# Side-chain swaps in a minibinder against a glutaredoxin domain

The target is a glutaredoxin domain-containing protein from Gammaproteobacteria.

Target sequence: MADKQYPVTLFSLSWCSFCRAAKQLLTQLEIPFRVFELDQGDFLEPQRQREVRSRLQVLTRSGTLPQLFIGGDSVGGYTDSQAAARDGRLTALLEKHHITTGKP

Starting minibinder: SESLFEAFKKIFKLIASVGSERLEKRFEKLAERAMKLRNAEAFLEELAEKGEKKFKRYKSEENRETLLSDAMDNLAQFIDIEEAKQ

The two are predicted to dock like this:
């Protein structure tokens, strides 16, 4: 699920309040990330939609959005990401994947 | 309140339009839980508005059903969070 160029990835819906909250969390933490908006672009093609949803369900055991990945490691949805930010797990994953934030 | 009831009606109408008995049953259960929550009205009003707007842009029946399933997931997430506070 991760790309070498963009090691932090958020799967999102453009209209979803929890997806917006996840983006705000990452922005406040100055973590660079890329977004796949599953309600836009190529994902409107039904076959592409089925493929990405099936893959996300396998990787996260969830059909819900948002879903955050750091490298290939699943963090979870918004509440999981919030908790990981508070308990140090997010920092540990960023360090594991050598991801530089805007805050030293 | 009347605003909460109108939001339920809008969401139900969208679900009925795709003919999914599964989504109808799911929404009925979620709605019963949401009616007991203090902050449900604003959330449901926004959900109904976004659902109606996005529904018009989706021409594929499969994509419309996916949109409504995502909306039910979003509602379920909200309910789970609010119930945990109580």
């Amino acid at each position: 699920m991760a790309d070498k160029q963009y090691p932090v990835t958020l799967f999102s819906l453009s209209w979803c309040s929890f997806c917006r909250a996840a983006k705000q969390l990452l922005t406040q933490l100055e973590i660079p990330f890329r977004v796949f908006e599953l309600d836009q672009g190529d994902f409107l093609e039904p076959q592409r939609q089925r493929e990405v949803r099936s893959r996300l369900q396998v990787l996260t055991r969830s059909g819900t959005l948002p879903q955050l990945f750091i490298g290939g490691d699943s963090v979870g949805g918004y509440t999981d990401s919030q908790a990981a930010a508070r308990d140090g797990r997010l920092t540990a994953l960023l360090e594991k994947h050598h991801i530089t934030t805007g805050k030293p | 309140s009347e605003s909460l009831f109108e939001a339920f009606k809008k969401i139900f109408k969208l679900i009925a339009s795709v003919g999914s008995e599964r989504l109808e049953k799911r929404f009925e259960k979620l709605a019963e839980r949401a009616m007991k929550l203090r902050n449900a009205e604003a959330f449901l009003e926004e959900l109904a508005e976004k659902g109606e707007k996005k529904f018009k842009r989706y021409k594929s029946e499969e994509n419309r059903e996916t949109l409504l399933s995502d909306a039910m997931d979003n509602l379920a997430q909200f309910i789970d969070i609010e119930e945990a506070k109580q």

All structures here were computer models, and every effect on binding was predicted from them rather than measured.

## Helix 3 and the target's W15 and R20

The first variant changed the binder's K to E at position 50, and the modelled interaction got much weaker. K50 had rested against the target's W15, close to the like-charged R20. An acid might have seemed a better neighbour for arginine, but the variant could not be placed reliably. Lysine's long aliphatic stem on the tryptophan probably mattered more than the repulsion.

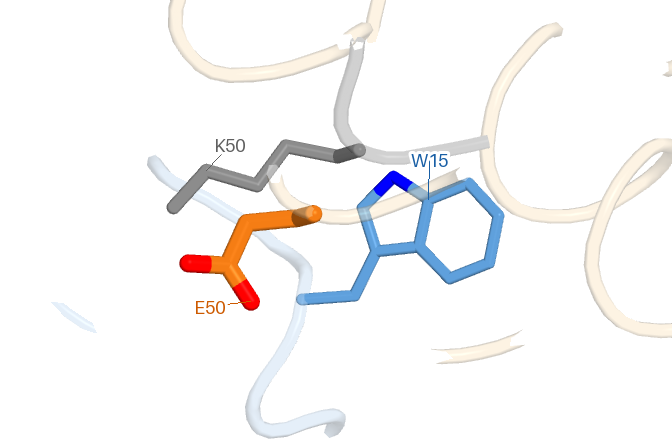
K to E at binder position 50 beside W15, with the old side chain gray, the new one orange and target residues blue. Dashes in these pictures mark polar contacts in a single prediction; the text counts only contacts that most of the models share.

Swapping E to Y at position 46 was predicted to be damaging. E46 had formed a salt bridge with the target's R20, which neutral tyrosine cannot reproduce. That loss may explain why the variant's binding mode was uncertain.

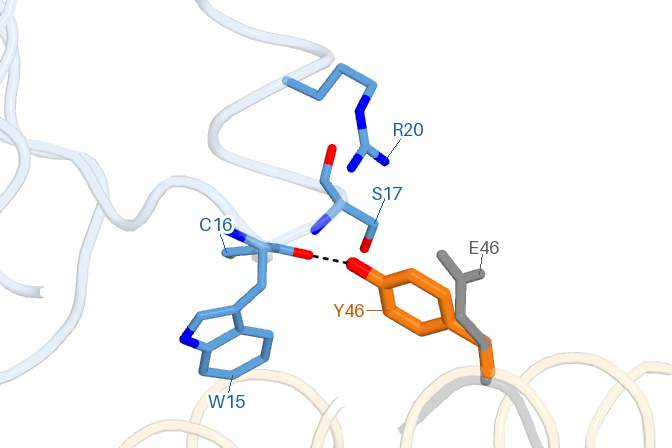
E to Y at binder position 46, with the target's W15, C16, S17 and R20.

## Helix 4 along the target's surface

With Q to H at position 77, the modelled interaction became far weaker. Q77 had lain against the target's F18, and no dependable arrangement emerged with histidine. A rigid ring perhaps could not follow the path of the flexible amide.

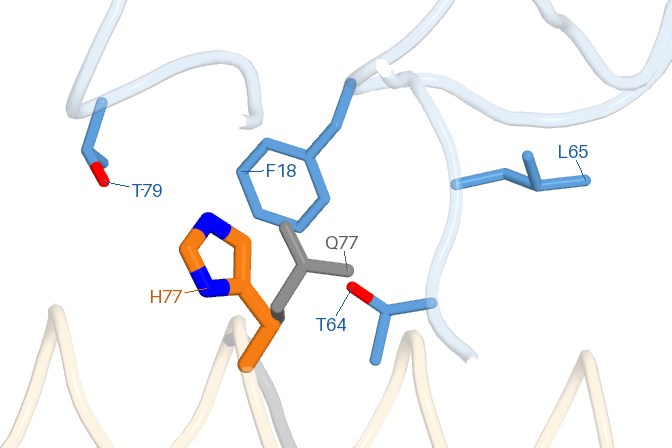
Q to H at binder position 77, laid onto the earlier design's pose, with the target's F18, T64, L65 and T79.

Next door, F to V at position 78 was predicted to be highly damaging. F78 had also met the target's F18, pairing two aromatic side chains. Short, branched valine likely fell short of that ring and suits a helix less well. The variant had no well-defined placement.

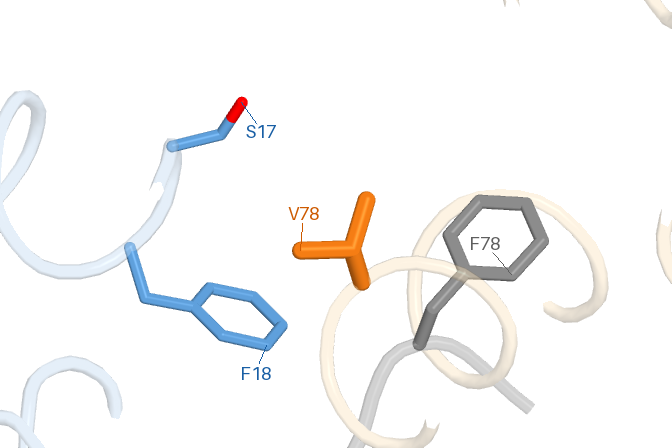
F to V at binder position 78, with the target's S17 and F18.

Changing D to Q at position 73 weakened the modelled interaction. D73 had sat against the target's T64. Glutamine added length and removed charge, but with the resulting complex uncertain, neither could be singled out.

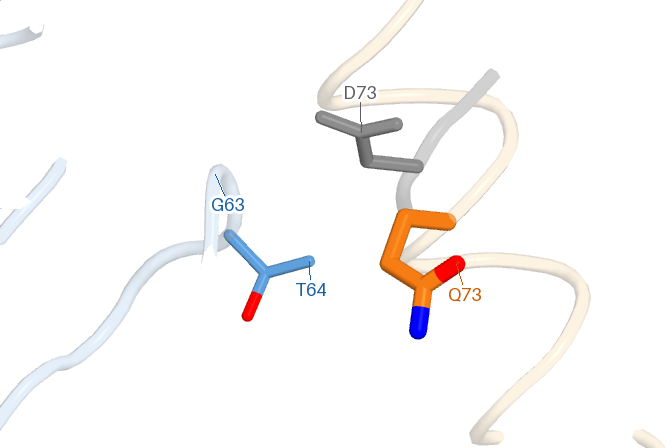
D to Q at binder position 73, with the target's G63 and T64.

The swap of D to Y at position 70 was predicted to be severely damaging. D70 had nestled against the target's L13 and W15 while forming a salt bridge with R53. Tyrosine brought bulk and no charge, either of which might explain the lack of a credible docking.

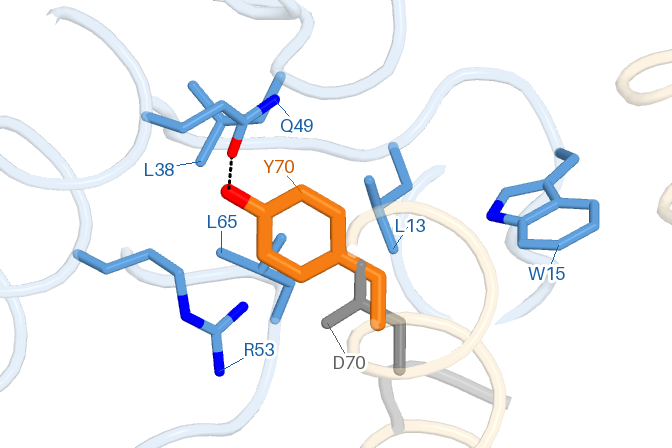
D to Y at binder position 70, with target residues including L13, W15 and R53.

For N to E at position 74, the modelled interaction got stronger, and this variant became the running best. N74 had touched the target's W15 and F18. E74 lay against C16 and F18 and hydrogen-bonded to both the backbone and side chain of S17. S17 sits at the start of a target helix, where exposed backbone NH groups tend to welcome a carboxylate, so this was a plausible source of the gain. Elsewhere, the binder's K50 gained a hydrogen bond to the target's W15 backbone, while its K54 lost one to S14.

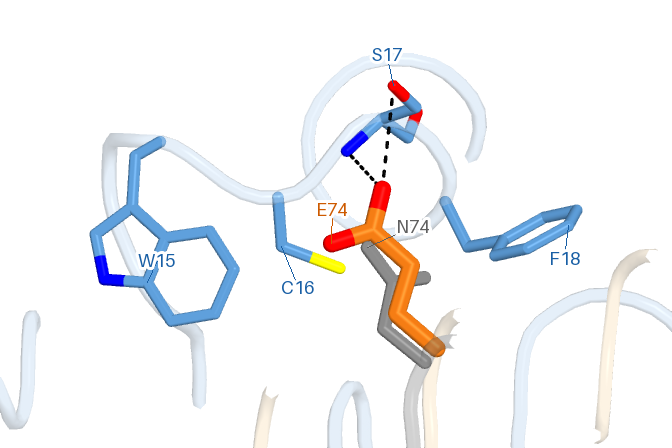
N to E at binder position 74, with the target's W15, C16, S17 and F18.

On that background, Q to M at position 77 left the modelled interaction much weaker, with no reliable pose. In the running best, Q77 both touched the target's F18 and hydrogen-bonded to its L65 backbone. Methionine is similar in size but lacks the amide, suggesting that nonpolar contact alone was insufficient.

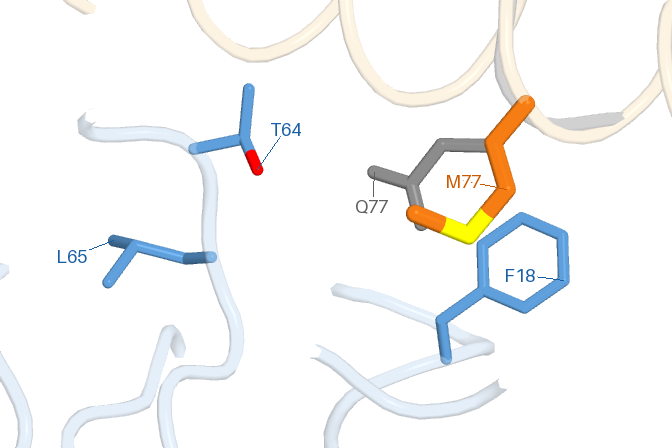
Q to M at binder position 77, laid onto the earlier design's pose, with the target's F18, T64 and L65.

A turn further along, I to Y at position 81 was predicted to be tolerated. I81 had leaned on the target's F18, whereas tyrosine only grazed it, and the binder's K50 picked up a hydrogen bond to the target's S17. With no clear net gain, isoleucine stayed.

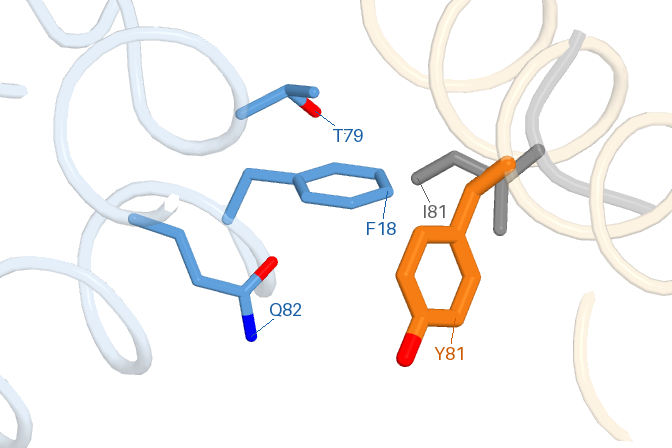
I to Y at binder position 81, with the target's F18, T79 and Q82.

## The loop by the target's L44 and the acid by R53

Replacing Y with R at position 58, in the loop before helix 4, left the modelled interaction essentially unchanged. Both side chains rested on the target's L44, so arginine's aliphatic portion apparently stood in for the ring. The swap was not kept.

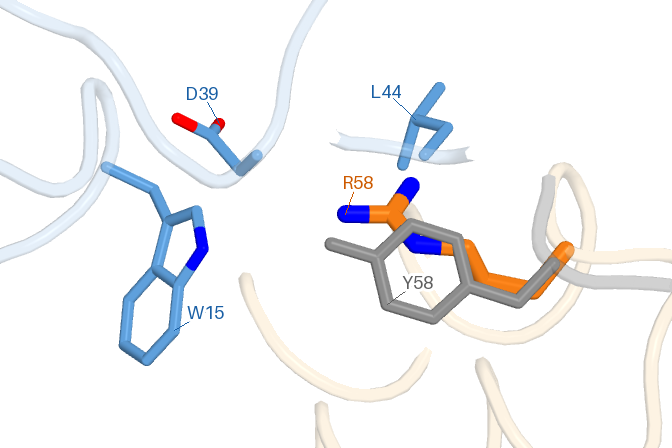
Y to R at binder position 58, with the target's W15, D39 and L44.

Back on helix 4, D to N at position 70 was predicted to be very damaging, and the binding mode became uncertain. Asparagine preserves nearly the same shape but cannot form the salt bridge to the target's R53. Taken with the tyrosine result, this pointed to a need for negative charge.

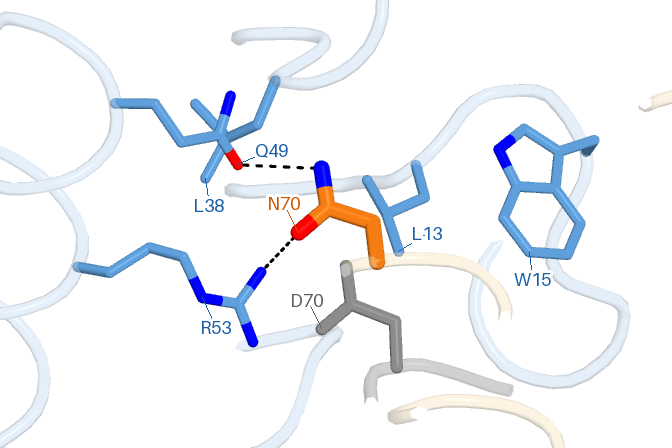
D to N at binder position 70, with target residues including L13, W15 and R53.

## The amide by the target's L65

The variant with Q to E at position 77 showed a far weaker modelled interaction and no trustworthy placement. Glutamate matches glutamine's shape, but it adds charge beside the target's F18 and cannot donate a hydrogen bond to the L65 backbone. Since histidine and methionine had also fared badly, the site seemed to need glutamine's combination of reach, neutrality and hydrogen bonding.

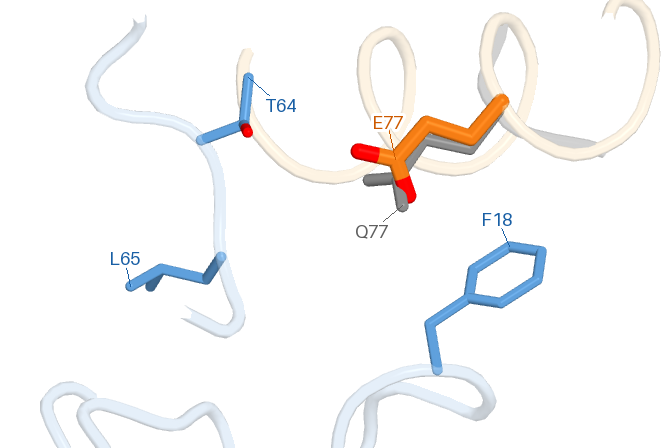
Q to E at binder position 77, laid onto the earlier design's pose, with the target's F18, T64 and L65.

## The loop and helix 1

Swapping Y to W at position 58 made the modelled interaction weaker. Tryptophan kept the contact with the target's L44 and reached D39 too, while the binder's Q77 lost its hydrogen bond to the target's L65. The larger ring may have nudged the binder out of position despite touching more of the target.

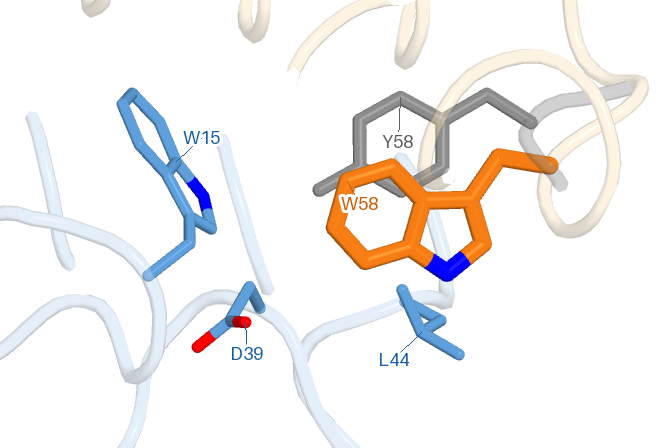
Y to W at binder position 58, with the target's W15, D39 and L44.

On helix 1, E to R at position 6 was predicted to be advantageous and joined E74 in the running best. Neither side chain made lasting contact with the target, so the contacts did not explain the gain. An effect on the binder's fold or overall charge was possible.

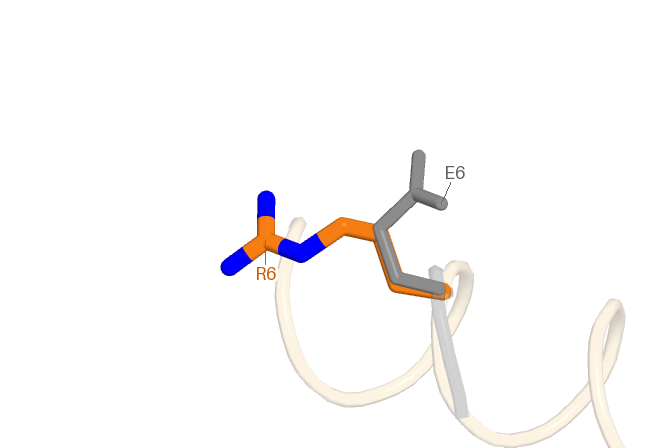
E to R at binder position 6, with no target residue close enough to be drawn.

With Y to L at position 58, the modelled interaction grew stronger, and the swap was carried forward. Leucine only brushed the target's L44, where tyrosine had made fuller contact. The binder's E46 lost its salt bridge to the target's R20, while K50 was no longer close to that like charge. These contacts gave no clear explanation, though the arginine and tryptophan results were consistent with a preference for less bulk here.

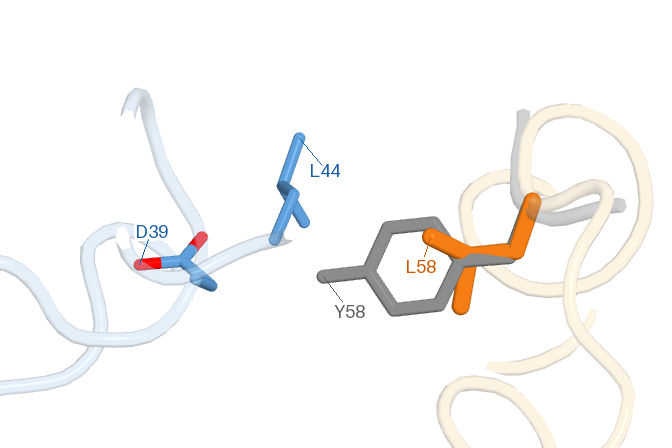
Y to L at binder position 58, with the target's D39 and L44.

In the same loop, S to N at position 60 was predicted to be advantageous, giving a new running best. Both residues only skimmed the target's P46. The binder's E46 regained its salt bridge to the target's R20, and K50 was near that arginine again. Asparagine may have acted indirectly, through the shape of the loop.

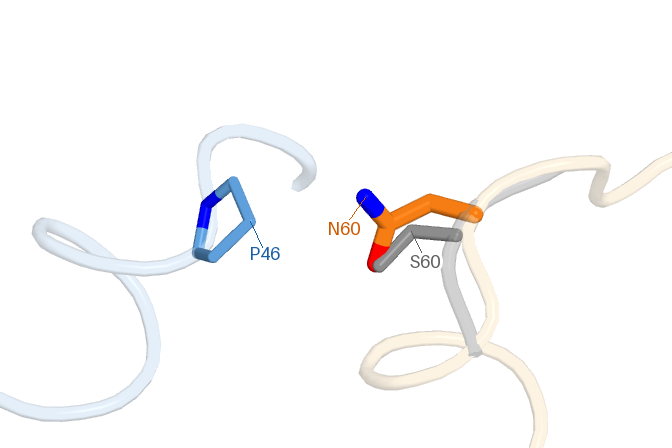
S to N at binder position 60, with the target's P46.

## The resulting design

The best design overall combined E to R at position 6, Y to L at 58, S to N at 60 and N to E at 74. Its modelled interaction was far stronger than that of the start, and its interface was predicted with confidence.

Final minibinder: SESLFRAFKKIFKLIASVGSERLEKRFEKLAERAMKLRNAEAFLEELAEKGEKKFKRLKNEENRETLLSDAMDELAQFIDIEEAKQ

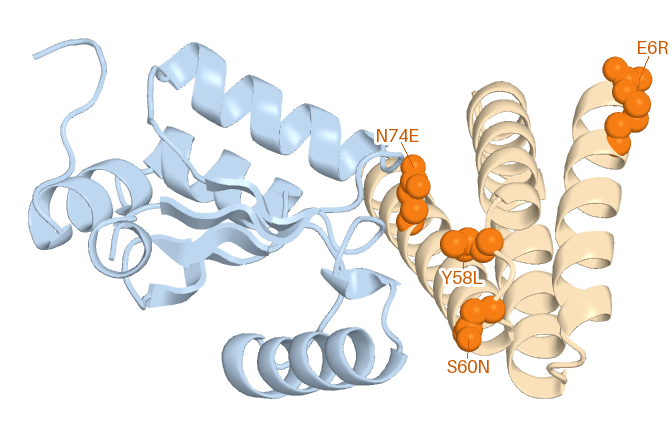
The whole final complex, with the target pale blue, the binder pale orange and side chains that differ from the start as orange spheres.

## What this target wants from a binder

The predictions favored a binder that covered the target's W15 and F18. Binder residues K50, K54, L67 and D70 lay against W15, while F43, E74, Q77, F78 and I81 surrounded F18. Among these, the models preferred lysine at 50, glutamine at 77 and an aromatic ring at 78, whereas 81 accepted isoleucine or tyrosine.

They also favored well-placed binder acids: D70 for the target's R53, E74 for the helix start at S17, E46 for R20 and D73 beside T64. Salt bridges from the binder's K54 and E62 to the target's D39 and R50 were present but untested. Away from the centre, leucine at 58, asparagine at 60 and arginine at 6 were preferred, for less certain reasons.

The predictions argued most strongly against removing the charge at 70, reversing it at 50, shrinking F78 or replacing Q77, even with a near match in shape. Tyrosine at 46, glutamine at 73 and tryptophan at 58 were also disfavored.